# Designing a minibinder against a YCII-related domain-containing protein

The target is a YCII-related domain-containing protein from the Bacteroidota/Chlorobiota group.

Target sequence: MKHFVVEIIYKASIEKISELRPVHREFLKKGYEKGLLLVSGPQTPQIGGIVIARAESMEEIAEYFSGDPYSTANAAHYQFIEFTPVSRQEFMNGWINDK

Starting binder sequence: SREEFEEAVAENAEEVFPLVKERLLRYYASGRLSDSDIGSGERYERLFDEAAREALREVEERRRRRQ

Here is the predicted structure of the unmutated complex.
Amino acid sequence: MKHFVVEIIYKASIEKISELRPVHREFLKKGYEKGLLLVSGPQTPQIGGIVIARAESMEEIAEYFSGDPYSTANAAHYQFIEFTPVSRQEFMNGWINDK
Amino acid sequence: SREEFEEAVAENAEEVFPLVKERLLRYYASGRLSDSDIGSGERYERLFDEAAREALREVEERRRRRQ
């Protein structure tokens, strides 16, 4: 299991992003249900969003996000940063060590 | 042209967009980009385009230095 920061970089203003946000939230629900996503939200300032995710590979998480309404509307660009979680709060052990 | 610019950004997206984000954050820190600008659209899009043009120039310069 690999771990990622997903940086979402808005190409469009928050006005357009807000129009897509309801369907984007439905898309994210599927990712949470699959166990791919830990936490997500808009960054400050709101020029994008941050997602903490896990997957078997970079290809898997990138394929998942290729279906995001922000992506299909060409409203955002995604950067995938793999990292190794070596330090953590104990309550995170289930996320980091889970299969 | 606009089409050439958009195509070049798309072809170089992996290198361009991290630099765009960095520039937008610097605009925010300096006051060039405010929370109201981000919400309103037109100014955000202009500053985004400015950041993207400069990012593309930097990517192209980096490639020339590697050749």

Every structure here, and the effect of every sequence change, comes from computational prediction rather than measurement.

## Round 1: E14K and Y44A

Do the binder substitutions E14K and Y44A make a better or a worse predicted binder?

Result: A worse one, so the starting design remains the parent sequence, the best so far.

Binder E14, in helix 1, makes a backbone hydrogen bond with target Q79. Binder Y44, in helix 3, hydrogen-bonds to the backbone of target Y10 and rests against target A12, S13 and I47. The variant reverses a charge, removes an aromatic ring and has no reliable pose. Either substitution could be responsible.

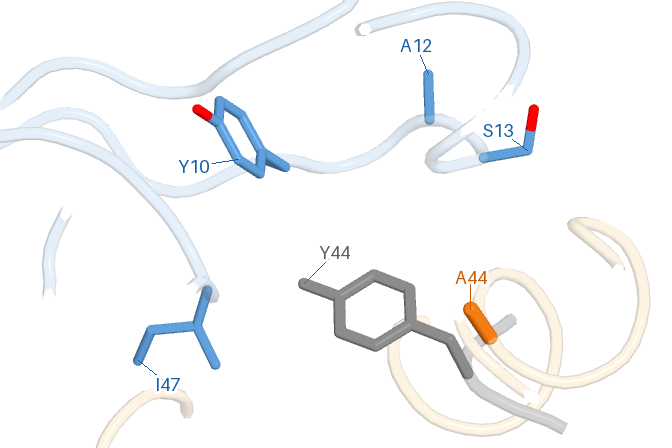
Y44A beside target Y10, A12, S13 and I47, with the old side chain gray, the new one orange and target residues blue. Throughout, dashed lines are the polar contacts of just the one model drawn; the text follows the consensus of the predictions, so the two can differ.

## Round 2: E14L and E45F

Would the E14L, E45F variant be preferred over the parent sequence for engaging the target?

Result: No, the parent sequence is predicted to bind better, and stays.

Binder E45, in helix 3, only grazes target S13. Both glutamates become hydrophobic, and no dependable pose emerges. Both variants so far replace binder E14, which hints that it matters, but neither changes it alone.

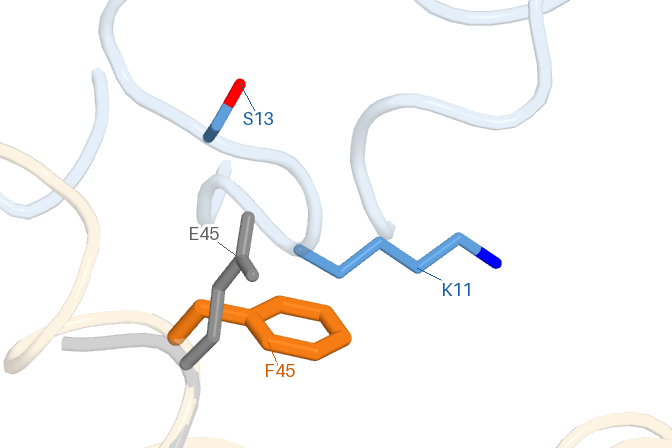
E45F with target K11 and S13.

## Round 3: A10E

Does A10E compromise predicted binding?

Result: It doesn't; it strengthens it, and A10E enters the parent sequence.

Binder A10, in helix 1, has no lasting contact with the target. Glutamate is longer and negatively charged, and forms a salt bridge with target K11. That pairing probably explains the gain, which comes even though binder Y44 loses its hydrogen bond to the target Y10 backbone.

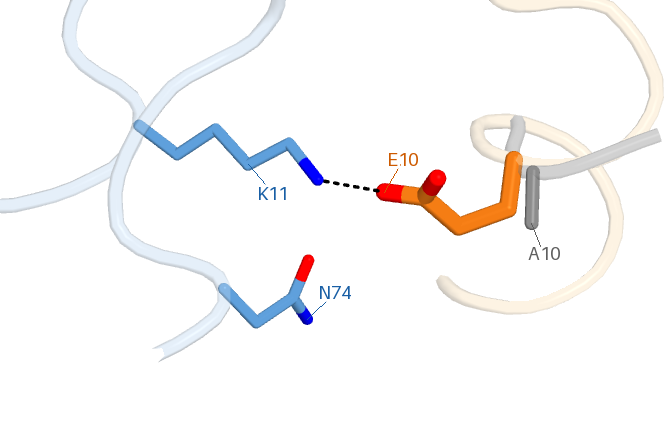
A10E with target K11 and N74.

## Round 4: S40D

Does the S40D variant retain less predicted affinity than the parent sequence?

Result: Yes, it retains less, and is set aside.

Binder S40 sits in a loop and makes no consistent target contact, yet with aspartate there the complex cannot be placed with confidence. The contacts do not explain this.

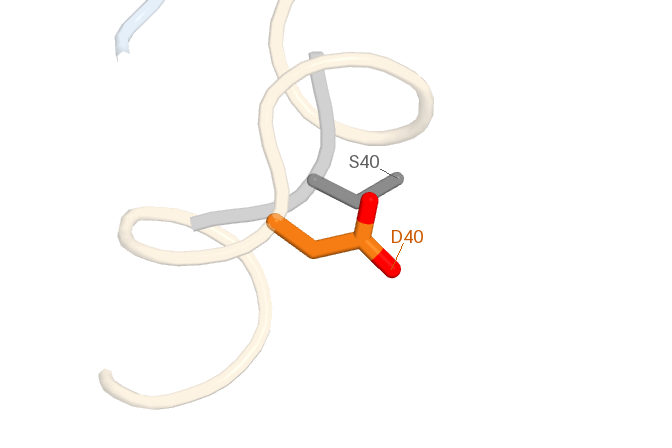
S40D, with no target residue close enough to draw.

## Round 5: F48W

How does F48W affect the predicted favourability of binding?

Result: It goes up sharply, and F48W is carried forward.

Binder F48, in helix 3, lies against target K11. Tryptophan keeps that contact, extends to target A12 and hydrogen-bonds to the target Y10 backbone. Its larger ring carries an NH donor that phenylalanine lacks, so it likely suits this loop by offering both surface and a polar anchor. Nearby, binder Y44 gains contact with target I14, and binder E45 with target A12.

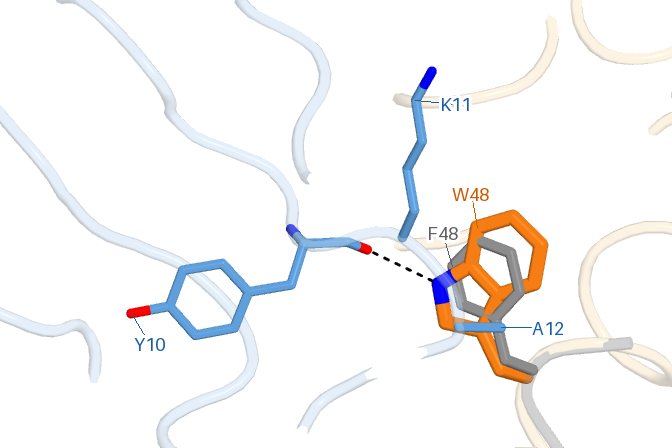
F48W with target Y10, K11 and A12.

## Round 6: Y44L

Is binding expected to get worse or better with Y44L?

Result: Much worse, most likely, so tyrosine stays.

In the parent sequence, binder Y44 nestles against target I14 and I47. Leucine is hydrophobic but shorter, with no flat ring or hydroxyl, and the variant has no convincing pose. Spanning these isoleucines seems to take more than hydrophobicity alone.

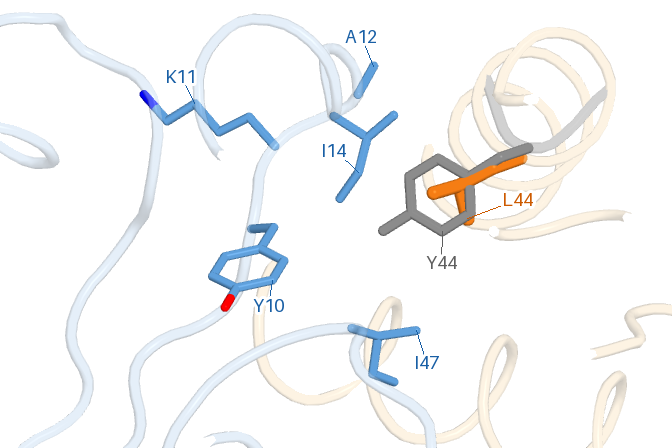
Y44L laid onto the earlier design's pose, with target Y10, K11, A12, I14 and I47.

## Round 7: F17H and L25M

Do F17H and L25M together make a better or a worse predicted binder?

Result: A far worse one, and the pair is dropped.

Both positions lie in helix 1. Binder F17 covers target I9, K11 and H77, while binder L25 meets target P45 and I47. Histidine is smaller and more polar than phenylalanine, and methionine more flexible than leucine. The variant yields no trustworthy pose, and this round cannot separate the two effects.

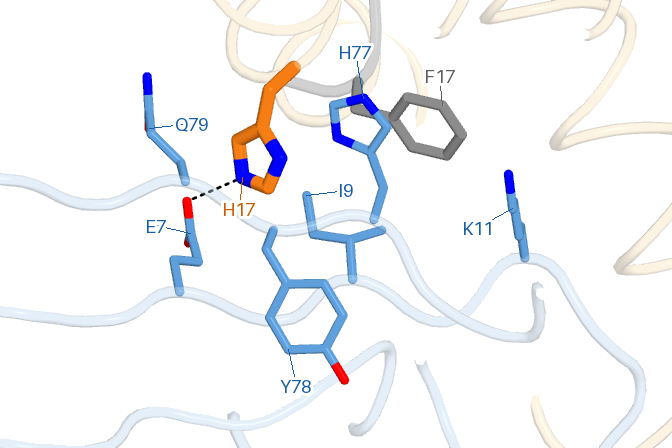
F17H with target E7, I9, K11, H77, Y78 and Q79.

## Round 8: L25M and S40D

Would the L25M, S40D variant be preferred over the parent sequence?

Result: Yes, it is predicted to bind better, and both substitutions are carried forward.

Binder M25 keeps leucine's contact with target P45 but gives up target I47, while binder D40 stays clear of the target. Binder I38, in helix 2, now also touches target P45, so packing around that proline may improve. S40D alone hurt an earlier parent sequence, but the background has changed, and neither substitution can take sole credit.

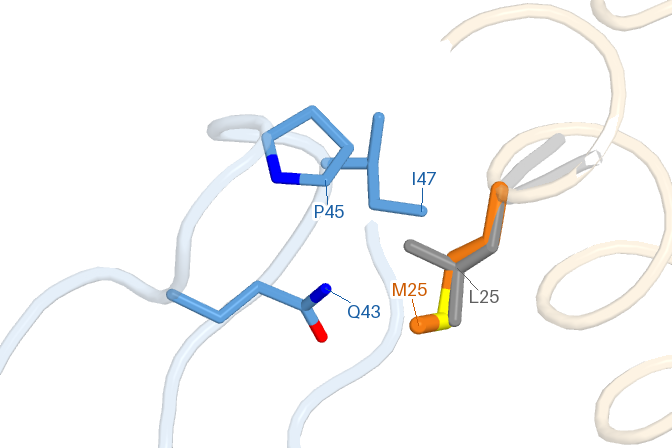
L25M with target Q43, P45 and I47.

## Round 9: I38A

Does I38A compromise predicted binding?

Result: Yes, severely, so isoleucine stays.

Binder I38 fits against target I14, P45 and Q46, linking two separate stretches of the target chain. Alanine leaves only a methyl group, and no reliable pose remains. The branched hydrophobic bulk probably fills a space that alanine cannot.

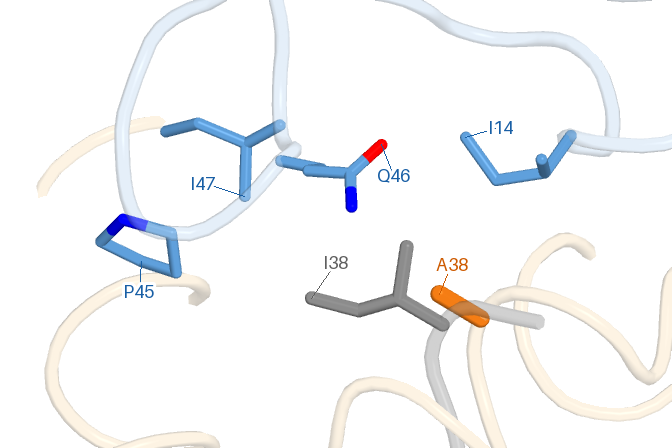
I38A with target I14, P45, Q46 and I47.

## Round 10: S34T

Does the S34T variant retain less predicted affinity than the parent sequence?

Result: No, it retains about the same, and the parent sequence stands.

Threonine keeps serine's hydroxyl and adds a methyl group. Neither residue engages the target steadily from this binder loop, which fits the lack of effect.

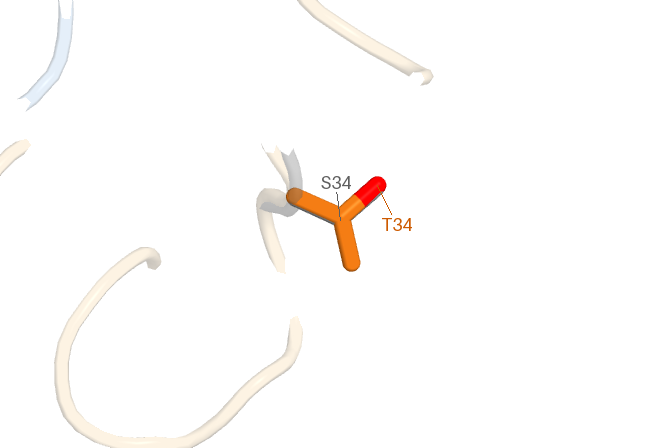
S34T, with no target residue near enough to show.

## Round 11: D49I

How does D49I affect the predicted favourability of binding?

Result: It is essentially unaffected, and D49I is not adopted.

Binder D49, in helix 3, just brushes target A12, and isoleucine finds no steady partner. Binder E45 also loses its contacts with target A12 and S13, suggesting that this edge of the interface has some slack.

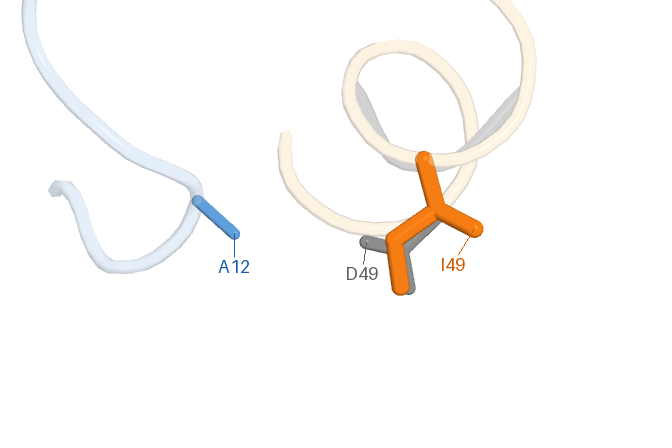
D49I with target A12.

## Round 12: F17H and R66A

Is binding expected to get worse or better with F17H and R66A?

Result: Most likely neither, so the parent sequence is unchanged.

Binder H17 lies against target I9, K11 and H77, as phenylalanine does, so the smaller ring can apparently stand in here. Binder position 66, at the end of helix 3, stays off the target with either residue. Binder I38 gains contact with target I47, while binder E45 loses target S13.

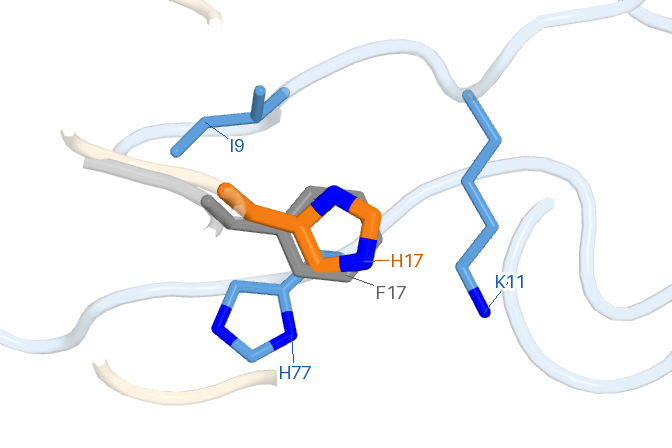
F17H with target I9, K11 and H77.

## Round 13: E10D and E45Q

Do E10D and E45Q make a better or a worse predicted binder?

Result: A far worse one, and both glutamates stay.

Binder D10 preserves the salt bridge with target K11 and adds a hydrogen bond to target N74. Binder Q45, now uncharged, only skims target A12, where glutamate rests on both A12 and S13. Binder K21 gains packing against target E7, but binder P18 loses target Q79. The shorter aspartate may shift helix 1, or the lost charge may matter; the round cannot tell which.

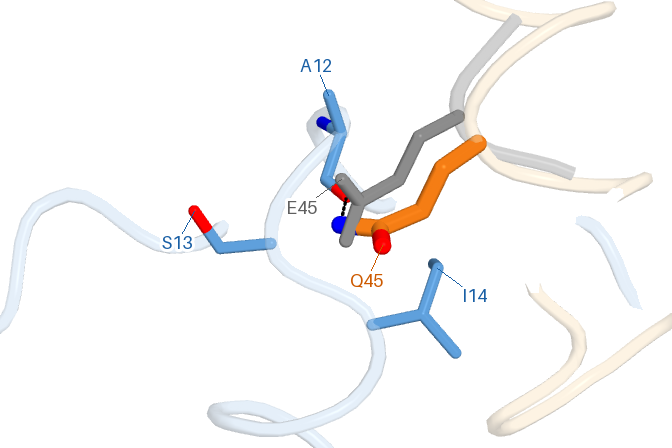
E45Q with target A12, S13 and I14.

## Round 14: F17H and Y27W

Would the F17H, Y27W variant be preferred over the parent sequence?

Result: No, the parent sequence is predicted to bind better, and is kept.

Binder H17 again meets target I9, K11 and H77, and neither ring at binder position 27, in helix 1, holds a target contact. Binder I38 gains target I47, but binder E45 loses target A12 and S13, and binder W48 loses its hydrogen bond to the target Y10 backbone. That bond accompanied the gain in round 5, so its loss may contribute.

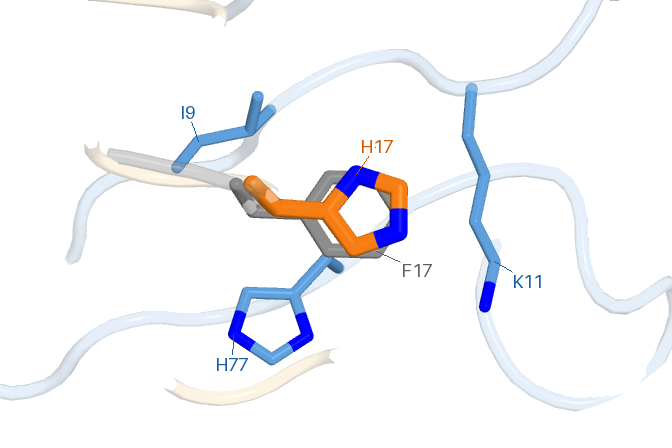
F17H among target I9, K11 and H77.

## Round 15: F17H and S34T

Do F17H and S34T compromise predicted binding?

Result: Yes, badly, and neither is kept.

Binder H17 still touches target I9 and H77 and adds a hydrogen bond to H77, but loses target K11. Binder T34 remains off the target, while binder I38 trades target P45 for I47. S34T alone was neutral, as was F17H with R66A, and these modest shifts do not fully explain the drop. Histidine's fit seems to depend on what accompanies it.

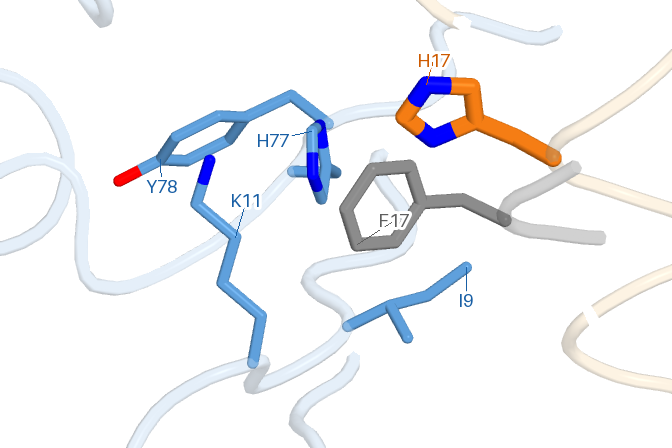
F17H with target I9, K11, H77 and Y78.

## Round 16: K21H and E45T

Does the K21H, E45T variant retain less predicted affinity than the parent sequence?

Result: Yes, far less, so the parent sequence stands.

Binder K21, in helix 1, forms a salt bridge with target E7, lies along target I9 and hydrogen-bonds to target Q43. Histidine keeps the I9 and Q43 interactions and reaches target I47 but, being shorter and mostly neutral, loses the salt bridge. Binder T45 exchanges packing on target A12 and S13 for a hydrogen bond to the A12 backbone, and binder M25 gains target I47. The lost charge pair is a plausible cause, though E45T may contribute.

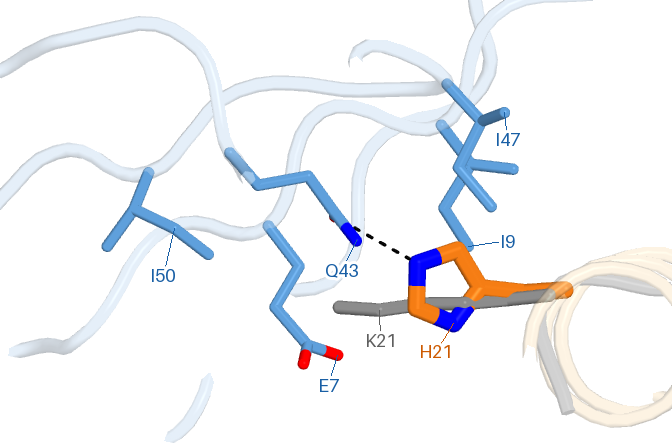
K21H with target E7, I9, Q43, I47 and I50.

## The final design

The best design, from round 8, carries A10E, L25M, S40D and F48W. It has a confidently modelled interface and is predicted to bind far better than the start.

Final binder sequence: SREEFEEAVEENAEEVFPLVKERLMRYYASGRLSDSDIGDGERYERLWDEAAREALREVEERRRRRQ

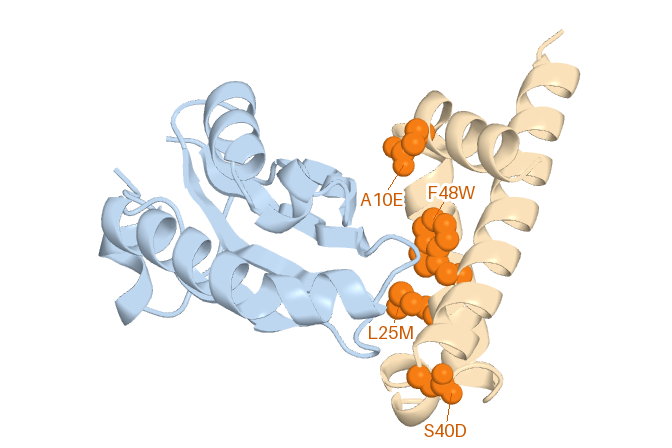
The whole final complex, with the target pale blue, the binder pale orange and side chains that differ from the start as orange spheres.

## What this target wants

The predictions favor large side chains against the target's loops. Binder W48 covers target K11 and A12 while hydrogen-bonding to the Y10 backbone. Binder Y44 spans target A12, I14 and I47, and binder I38 fills the space by target I14, P45 and Q46. Single substitutions support all three choices. Binder L24 adds hydrophobic contact with target I47, and binder M25 and Y28 with target P45.

Along helix 1, the predictions favor complementary charges: binder E10 opposite target K11 and, less certainly, binder K21 opposite target E7. Binder F17 covers target I9, K11 and H77, while binder E14 and P18 meet target Q79.

Avoid smaller side chains at binder positions 38 and 44, and treat histidine at 17 as risky. Replacing binder E14, K21 or E45 always lowered predicted binding, though only paired substitutions were tried. Extra hydrogen bonds are no guarantee either, since several variants gain one and still fare far worse.